# Mutating a nanobody against ubiquitin-related modifier 1

The target is the ubiquitin-related modifier 1 homolog from Dictyostelium discoideum: MKVKIELSGGLELLFDKKKVHEIEFSDKNEIPLKDLILYMRDNLLKERSELFVVDDTVRPGILVLINDADWELFGGISYNVEDKDTIIFISTLHGG

The starting binder is this nanobody (VHH): DVQLVESGGGLVQPGGSLRLSCVASGFSISDGHGGWVRQAPGKGLEWVSYILSSGLTIYADSVEGRFAISRDNAKNTLYLQMNRLKPEDTAVYYCAKEYYDPDLPPDYGDTIAGQGTQVTVSS

The two are predicted to dock like this:
């Protein structure tokens, strides 16, 4: 499966300014959103994990959109990510 | 020479209205996502509203039904119409916009913010 991740609102600074990440999981048709978030923490994040992940979910105040809709419409952290999903994380990080 | 300039803040009574403007220079506001964040005295930054590149609008629960974000591409401007203002809306409001720096590789960029505009809602 292929997933597109977008980072905005200053969150991209934690990922070396890379705003768009296209990831392929060749052995899976779906993954829990929780597992995608932990994958990002462990494999893509460059610094300060506490500004992205708290208690195996996103830090409070990070907006999560799944295919341009609020993740709460899909069950939030319980959502199962599917092929060709676009997931947007928007933060209010202080960039300087 | 990219820049965002916020304006339209001020002192209003509870129940009043204000319209904030954010003028972009050196790049197009239609490219990427943009929105408004705020910082109340002694608090951290809080997102208020976003308008996605697609034109979809999103609001924080605390402002939904009272605030309206809009975009005028011809004037390169984001707006925030704030109605039924409450004392808890008192904050510095910042316009924030995605910027894809042409000097960086594809998929790399920043988020730009302006200097902020003060909104004070006093009883």
């Amino acid at each position: 499966m292929k997933v597109k991740i977008e980072l905005s609102g200053g969150l991209e600074l934690l990922f070396d300014k890379k705003k768009v990440h296209e990831i392929e999981f060749s052995d899976k048709n779906e993954i829990p959103l929780k597992d995608l978030i932990l994958y990002m923490r462990d494999n893509l994040l460059k610094e300060r994990s506490e500004l992205f992940v708290v208690d195996d979910t996103v830090r409070p105040g990070i907006l999560v959109l799944i295919n341009d809709a609020d993740w709460e419409l899909f069950g939030g952290i319980s959502y199962n990510v599917e092929d060709k999903d676009t997931i947007i994380f928007i933060s209010t990080l202080h960039g300087g | 020479d990219v820049q965002l300039v916020e304006s339209g803040g001020g002192l209003v009574q509870p129940g009043g209205s204000l319209r904030l403007s954010c003028v972009a220079s050196g790049f197009s506001i239609s490219d990427g996502h943009g929105g408004w964040v705020r910082q109340a005295p002694g608090k951290g930054l809080e997102w208020v509203s976003y308008i996605l590149s697609s034109g979809l609008t999103i609001y924080a629960d605390s402002v939904e039904g009272r605030f309206a974000i809009s975009r005028d591409n011809a004037k390169n401007t984001l707006y925030l119409q704030m109605n039924r203002l409450k004392p808890e809306d008192t904050a510095v409001y910042y316009c924030a916009k995605e910027y894809y720096d042409p000097d960086l590789p594809p998929d790399y960029g920043d988020t730009i913010a302006g200097q902020g505009t003060q909104v004070t809602v006093s009883s």

The target site has a hydrophobic patch (Leu63, Leu65, Ile88, Ile90) bordered by Asp68, and a more polar region comprising Glu6, Ser8, Gly9, Gly10, Glu12 and a loop carrying Lys17, Lys18 and Lys19. The binder covers the patch with residues including Trp47, Tyr50 and Leu52, while its long CDR3 loop meets the polar region.

Numbering is sequential along each chain and follows no antibody scheme. All structures and outcomes here are computed, not measured.

## Trial 1: Leu56 to Lys

Mutating binder Leu56 to Lys makes predicted binding much stronger, and the change is kept. Both residues rest against target Asp68, but lysine adds a hydrogen bond to its backbone, and binder Ser54 also gains one to Asp68. This acidic edge probably suits a positively charged donor better than a hydrocarbon.

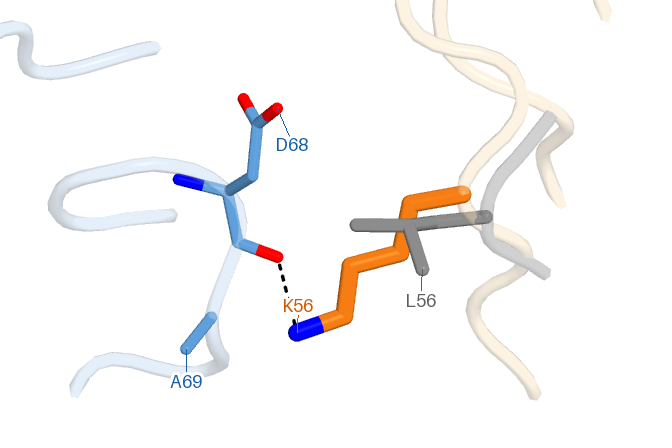
Leu56 to Lys beside target Asp68 and Ala69, with the old side chain gray, the new one orange and target residues blue. Dashes in these pictures mark polar contacts in a single prediction; only those that persist from model to model count as bonds in the text.

## Trial 2: His33 to Lys

With binder His33 changed to Lys, the design ranks about the same, so histidine stays. A salt bridge replaces the hydrogen bond to target Glu6, and contact with target Ile88 persists. Losses elsewhere, including the bond from binder Glu98 to target Ser8, may offset the new charge pair.

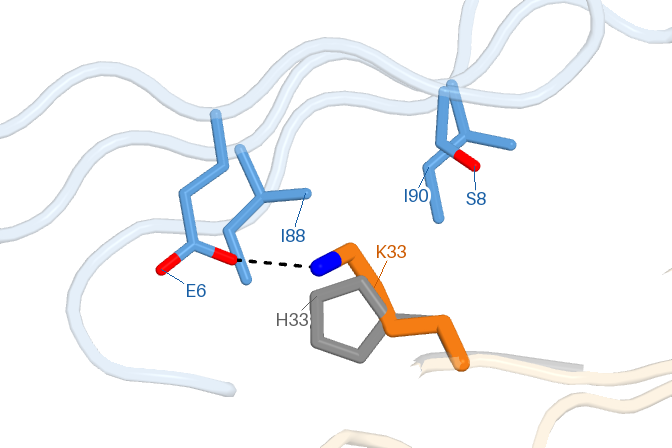
His33 to Lys, with target Glu6, Ser8, Ile88 and Ile90.

## Trial 3: Ile58 to Val

Trimming binder Ile58 to Val ranks slightly better and is carried forward. Isoleucine sits against target Leu65, whereas valine only grazes Leu63, Leu65 and Asp68. The contacts do not explain this small gain.

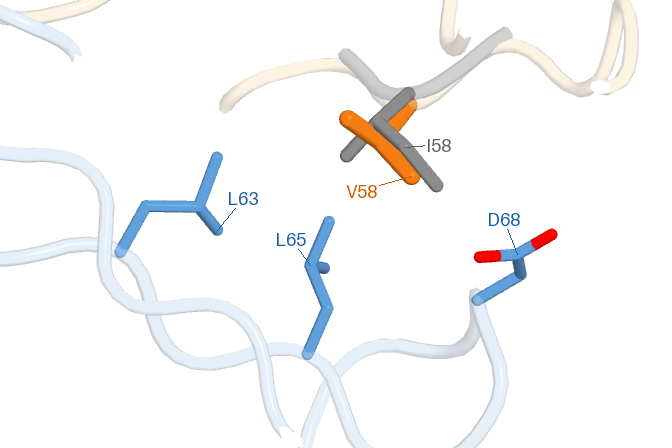
Ile58 to Val near target Leu63, Leu65 and Asp68.

## Trial 4: Asp107 to Met

Changing binder Asp107 to Met leaves predicted binding essentially unchanged and is not adopted. Methionine retains the backbone hydrogen bond to target Lys19 and the packing against Val20, and adds a backbone bond to Val20. Main-chain bonds need no particular side chain, which may explain the tolerance.

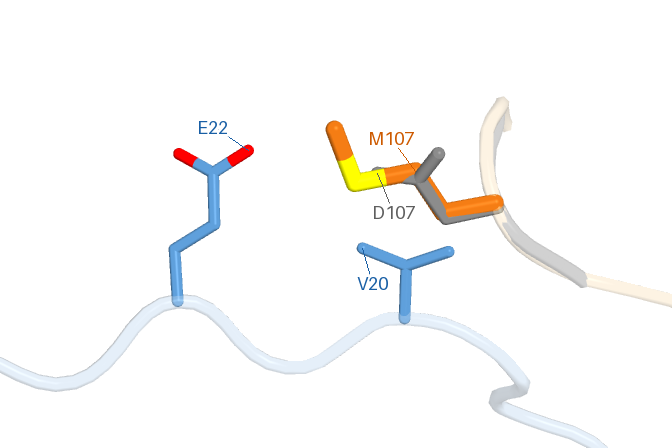
Asp107 to Met, with target Val20 and Glu22.

## Trial 5: Asp107 to Glu

Binder Asp107 to Glu underperforms the best design so far in silico. Glutamate adds contact with target Lys18 and a backbone bond to Val20, but binder Tyr100 loses Val20 and binder Asp110 loses its backbone bond to target Lys19. Disturbance along the loop may contribute, though the cause is unclear.

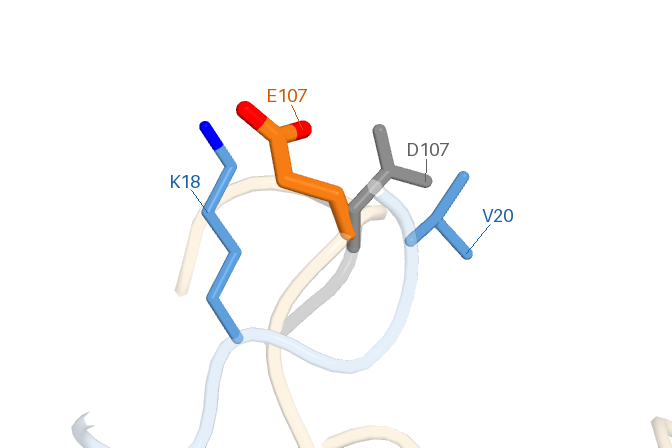
Asp107 to Glu beside target Lys18 and Val20.

## Trial 6: Asp110 to Asn

Predicted binding is weaker when binder Asp110 becomes Asn. Aspartate forms a salt bridge with target Lys17 and a backbone hydrogen bond to Lys19, while the neutral amide makes neither and hardly reaches the target. Giving these up with little in return plausibly explains the drop.

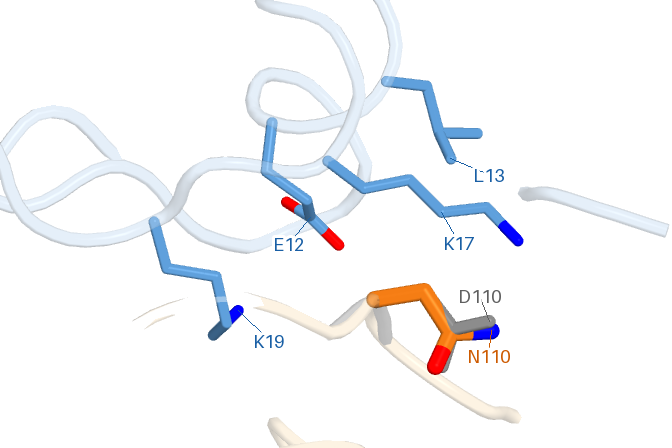
Asp110 to Asn, with target Glu12, Leu13, Lys17 and Lys19.

## Trial 7: Val58 to Trp

Enlarging binder Val58 to Trp ranks worse. Unlike valine, the indole lies against target Leu63 and hydrogen-bonds to Asp70. However, binder Leu45, Tyr100 and Asp110 lose contacts with target Thr92, Val20 and Lys19, respectively, suggesting that the bulky ring shifts how the nanobody sits.

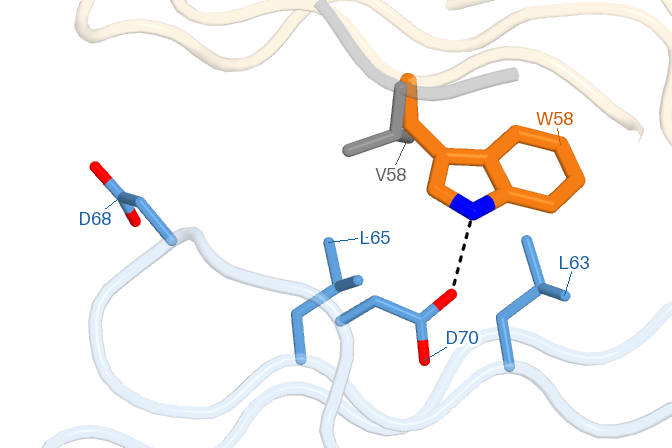
Val58 to Trp among target Leu63, Leu65, Asp68 and Asp70.

## Trial 8: Asp110 to Glu

Binder Asp110 to Glu ties with the best design so far, so aspartate remains. Glutamate loses the links to target Lys17 and Lys19, as asparagine does, but keeps the negative charge. General attraction to the lysine-rich loop could account for the difference.

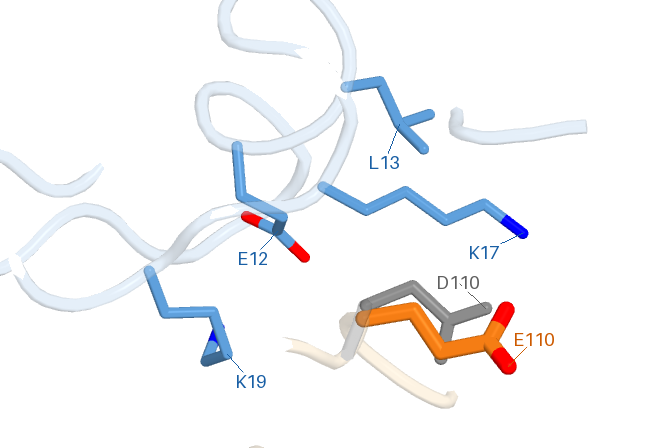
Asp110 to Glu near target Glu12, Leu13, Lys17 and Lys19.

## Trial 9: Asp110 to Tyr

Mutating binder Asp110 to Tyr makes little difference to the ranking and is not kept. Tyrosine gives up the salt bridge and backbone bond but leans against target Lys17. Charge is evidently not essential here, perhaps because packing can substitute for it.

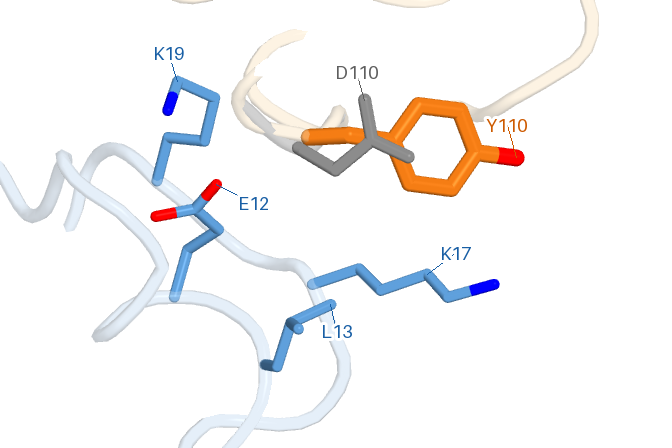
Asp110 to Tyr, with target Glu12, Leu13, Lys17 and Lys19.

## Trial 10: Glu98 to Gln

Binder Glu98 to Gln gives much weaker predicted binding. Glutamate forms a salt bridge with target Lys19, despite lying near the like-charged Glu6. The mutant complex is too uncertain for its contacts to be read, but since glutamine is similar in size, the lost charge is the likely cause.

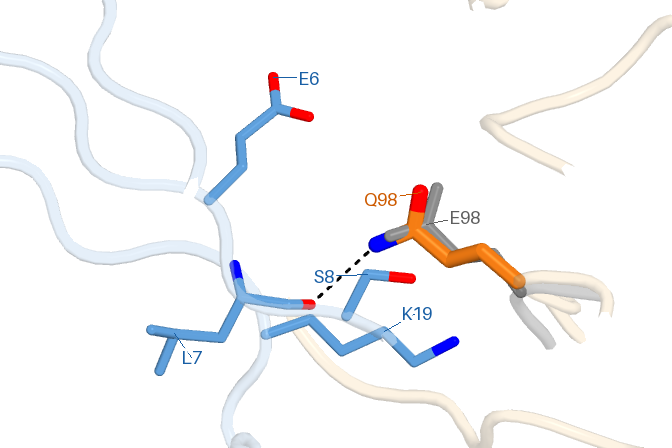
Glu98 to Gln, with target Glu6, Leu7, Ser8 and Lys19.

## Trial 11: Asp107 to Ile

Changing binder Asp107 to Ile probably ranks worse, and aspartate is retained. Isoleucine adds contact with target Lys18 and a backbone bond to Val20, while binder Tyr100 and Asp110 lose their links to target Val20 and Lys19. The resemblance to glutamate suggests an issue of loop fit more than charge.

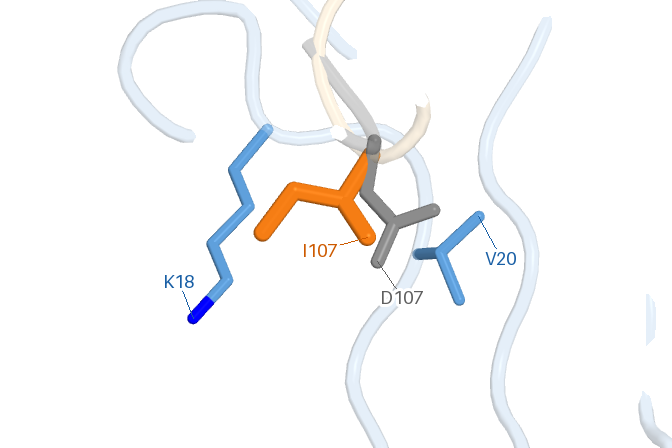
Asp107 to Ile beside target Lys18 and Val20.

## Trial 12: Thr111 to Asn

Binder Thr111 to Asn underperforms by a wide margin in silico. The threonine hydroxyl hydrogen-bonds to target Glu12 and to the backbone of Gly9 and Gly10. Asparagine keeps the Gly9 packing and its own backbone bond to Glu12, but loses the side-chain bonds. Its longer amide apparently cannot match the hydroxyl's geometry.

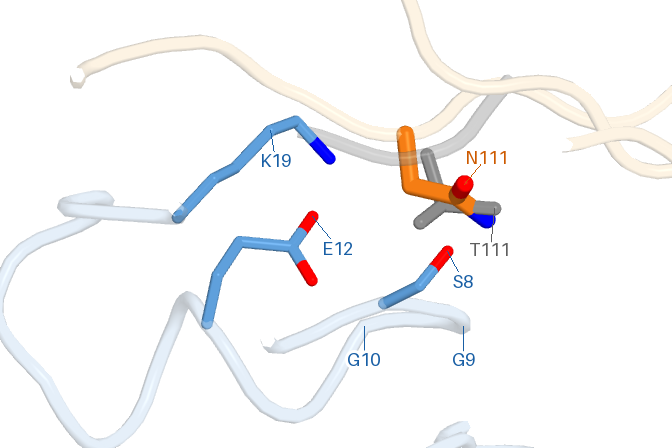
Thr111 to Asn, with target Ser8, Gly9, Gly10, Glu12 and Lys19.

## Trial 13: Asp107 to Tyr

The ranking holds steady when binder Asp107 becomes Tyr, and the mutation is set aside. Tyrosine preserves the backbone bond to target Lys19 and contact with Val20. Binder Tyr100 and Asp110 lose the same contacts as in trials 5 and 11, so those losses alone cannot explain the earlier results.

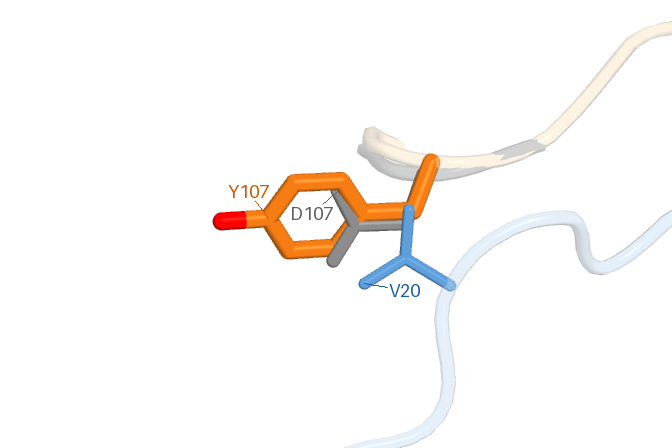
Asp107 to Tyr next to target Val20.

## Trial 14: Glu98 to Asp

Shortening binder Glu98 to Asp makes predicted binding stronger, and this becomes the best design so far. Aspartate keeps the packing and salt bridge with target Lys19, gains a hydrogen bond to Ser8 and no longer sits close to Glu6. The shorter acid seems to preserve the attraction while easing repulsion.

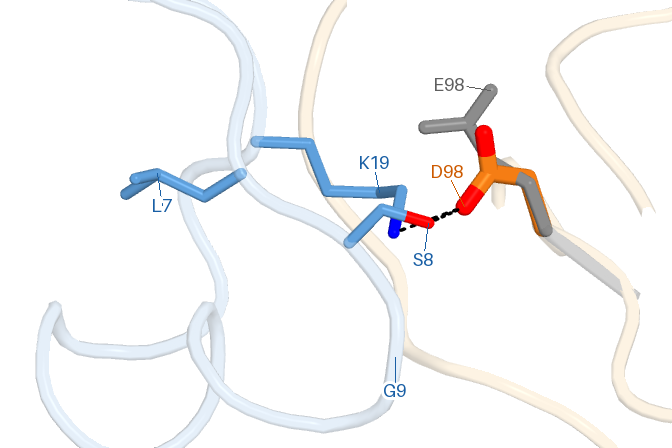
Glu98 to Asp, with target Leu7, Ser8, Gly9 and Lys19.

## Trial 15: Gly109 to Glu

Binder Gly109 to Glu ranks far worse. A salt bridge to target Lys19 replaces glycine's backbone bond with Lys17, and binder Asp98, Tyr100 and Asp110 each lose a contact with Lys19. Glycine may permit a loop shape that a side chain disrupts, and the new acid may compete for an already engaged lysine.

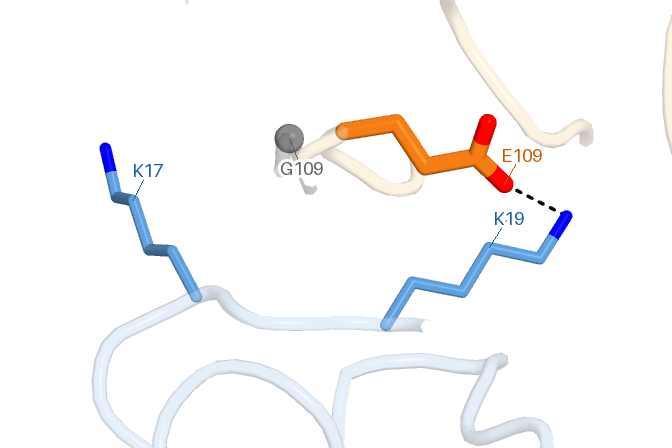
Gly109 to Glu beside target Lys17 and Lys19.

## Trial 16: Asp110 to Glu

With Asp98 now in place, binder Asp110 to Glu is again neutral and is not adopted. In this background, both acids simply bond to target Lys19 through their own backbone, so side-chain length appears to matter little.

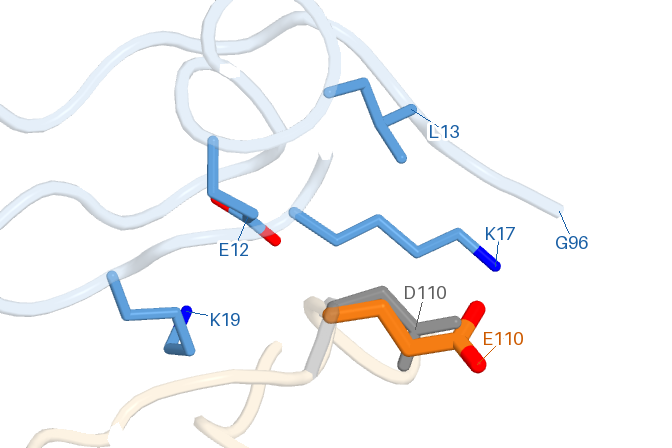
Asp110 to Glu, with target Glu12, Leu13, Lys17, Lys19 and Gly96.

## Trial 17: Tyr108 to Arg

Binder Tyr108 to Arg performs about equally in silico, so tyrosine stays. Tyrosine lies against target Lys17 and Lys18, while arginine keeps only Lys18 and brings a like charge near it. A new salt bridge from binder Asp107 to that lysine may compensate.

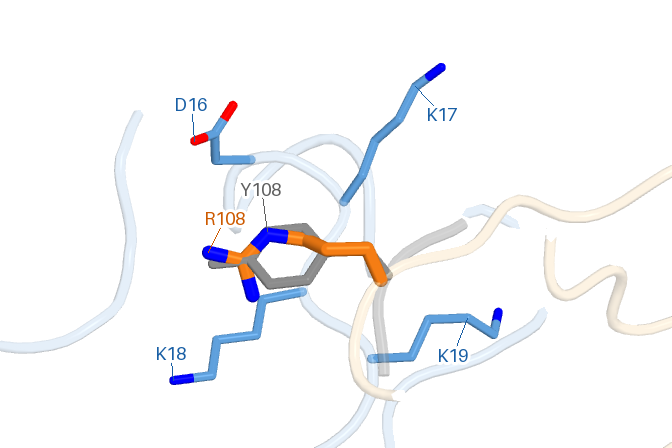
Tyr108 to Arg near target Asp16, Lys17, Lys18 and Lys19.

## Trial 18: Val58 to Ile

Reverting binder Val58 to Ile leaves predicted binding about level, and valine is retained. Isoleucine restores the packing against target Leu65 without evident benefit. Together with trial 3, this suggests that any preference for valine is marginal.

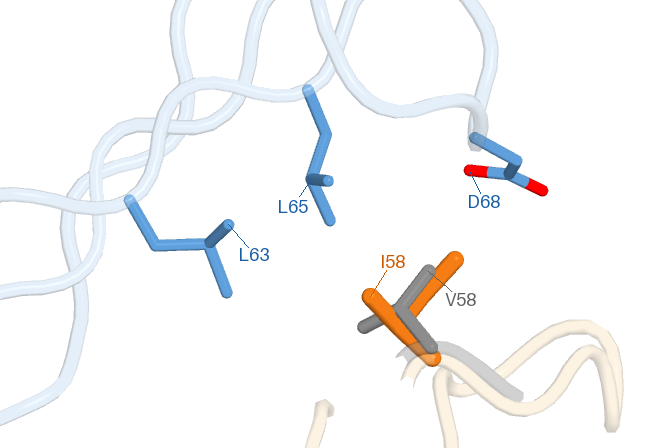
Val58 to Ile, with target Leu63, Leu65 and Asp68.

## The final design and what the target wants

The best design overall comes from trial 14: DVQLVESGGGLVQPGGSLRLSCVASGFSISDGHGGWVRQAPGKGLEWVSYILSSGKTVYADSVEGRFAISRDNAKNTLYLQMNRLKPEDTAVYYCAKDYYDPDLPPDYGDTIAGQGTQVTVSS

It carries Leu56 to Lys, Ile58 to Val and Glu98 to Asp. It ranks far better than the start, and its interface is predicted with confidence.

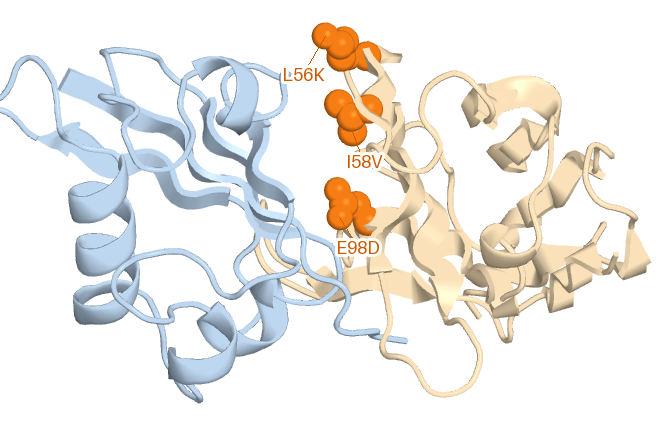
The final complex, with the target pale blue, the binder pale orange and side chains that differ from the start as orange spheres.

In the polar region, the predictions favor a short acid at binder position 98 to meet target Lys19 and Ser8, glycine at 109 to pair with the backbone of target Lys17, and threonine at 111 to bond with target Gly9, Gly10 and Glu12. Beside target Asp68, they favor lysine over leucine at binder position 56. The final model keeps Lys56 against Asp68, although the hydrogen bond there comes from binder Ser54.

Binder Trp47, Tyr50 and Leu52 cover the hydrophobic patch, but no trial tests them. Nearby, binder position 33 accepts histidine or lysine, and 58 suits valine or isoleucine. Positions 107, 108 and 110 tolerate some quite different side chains without improving.

The predictions argue against neutralizing binder position 98, putting glutamate at 109 or swapping the hydroxyl at 111 for an amide. Smaller penalties come with tryptophan at 58, asparagine at 110, and glutamate or probably isoleucine at 107. A new salt bridge or extra packing is best judged alongside what the rest of the interface gives up.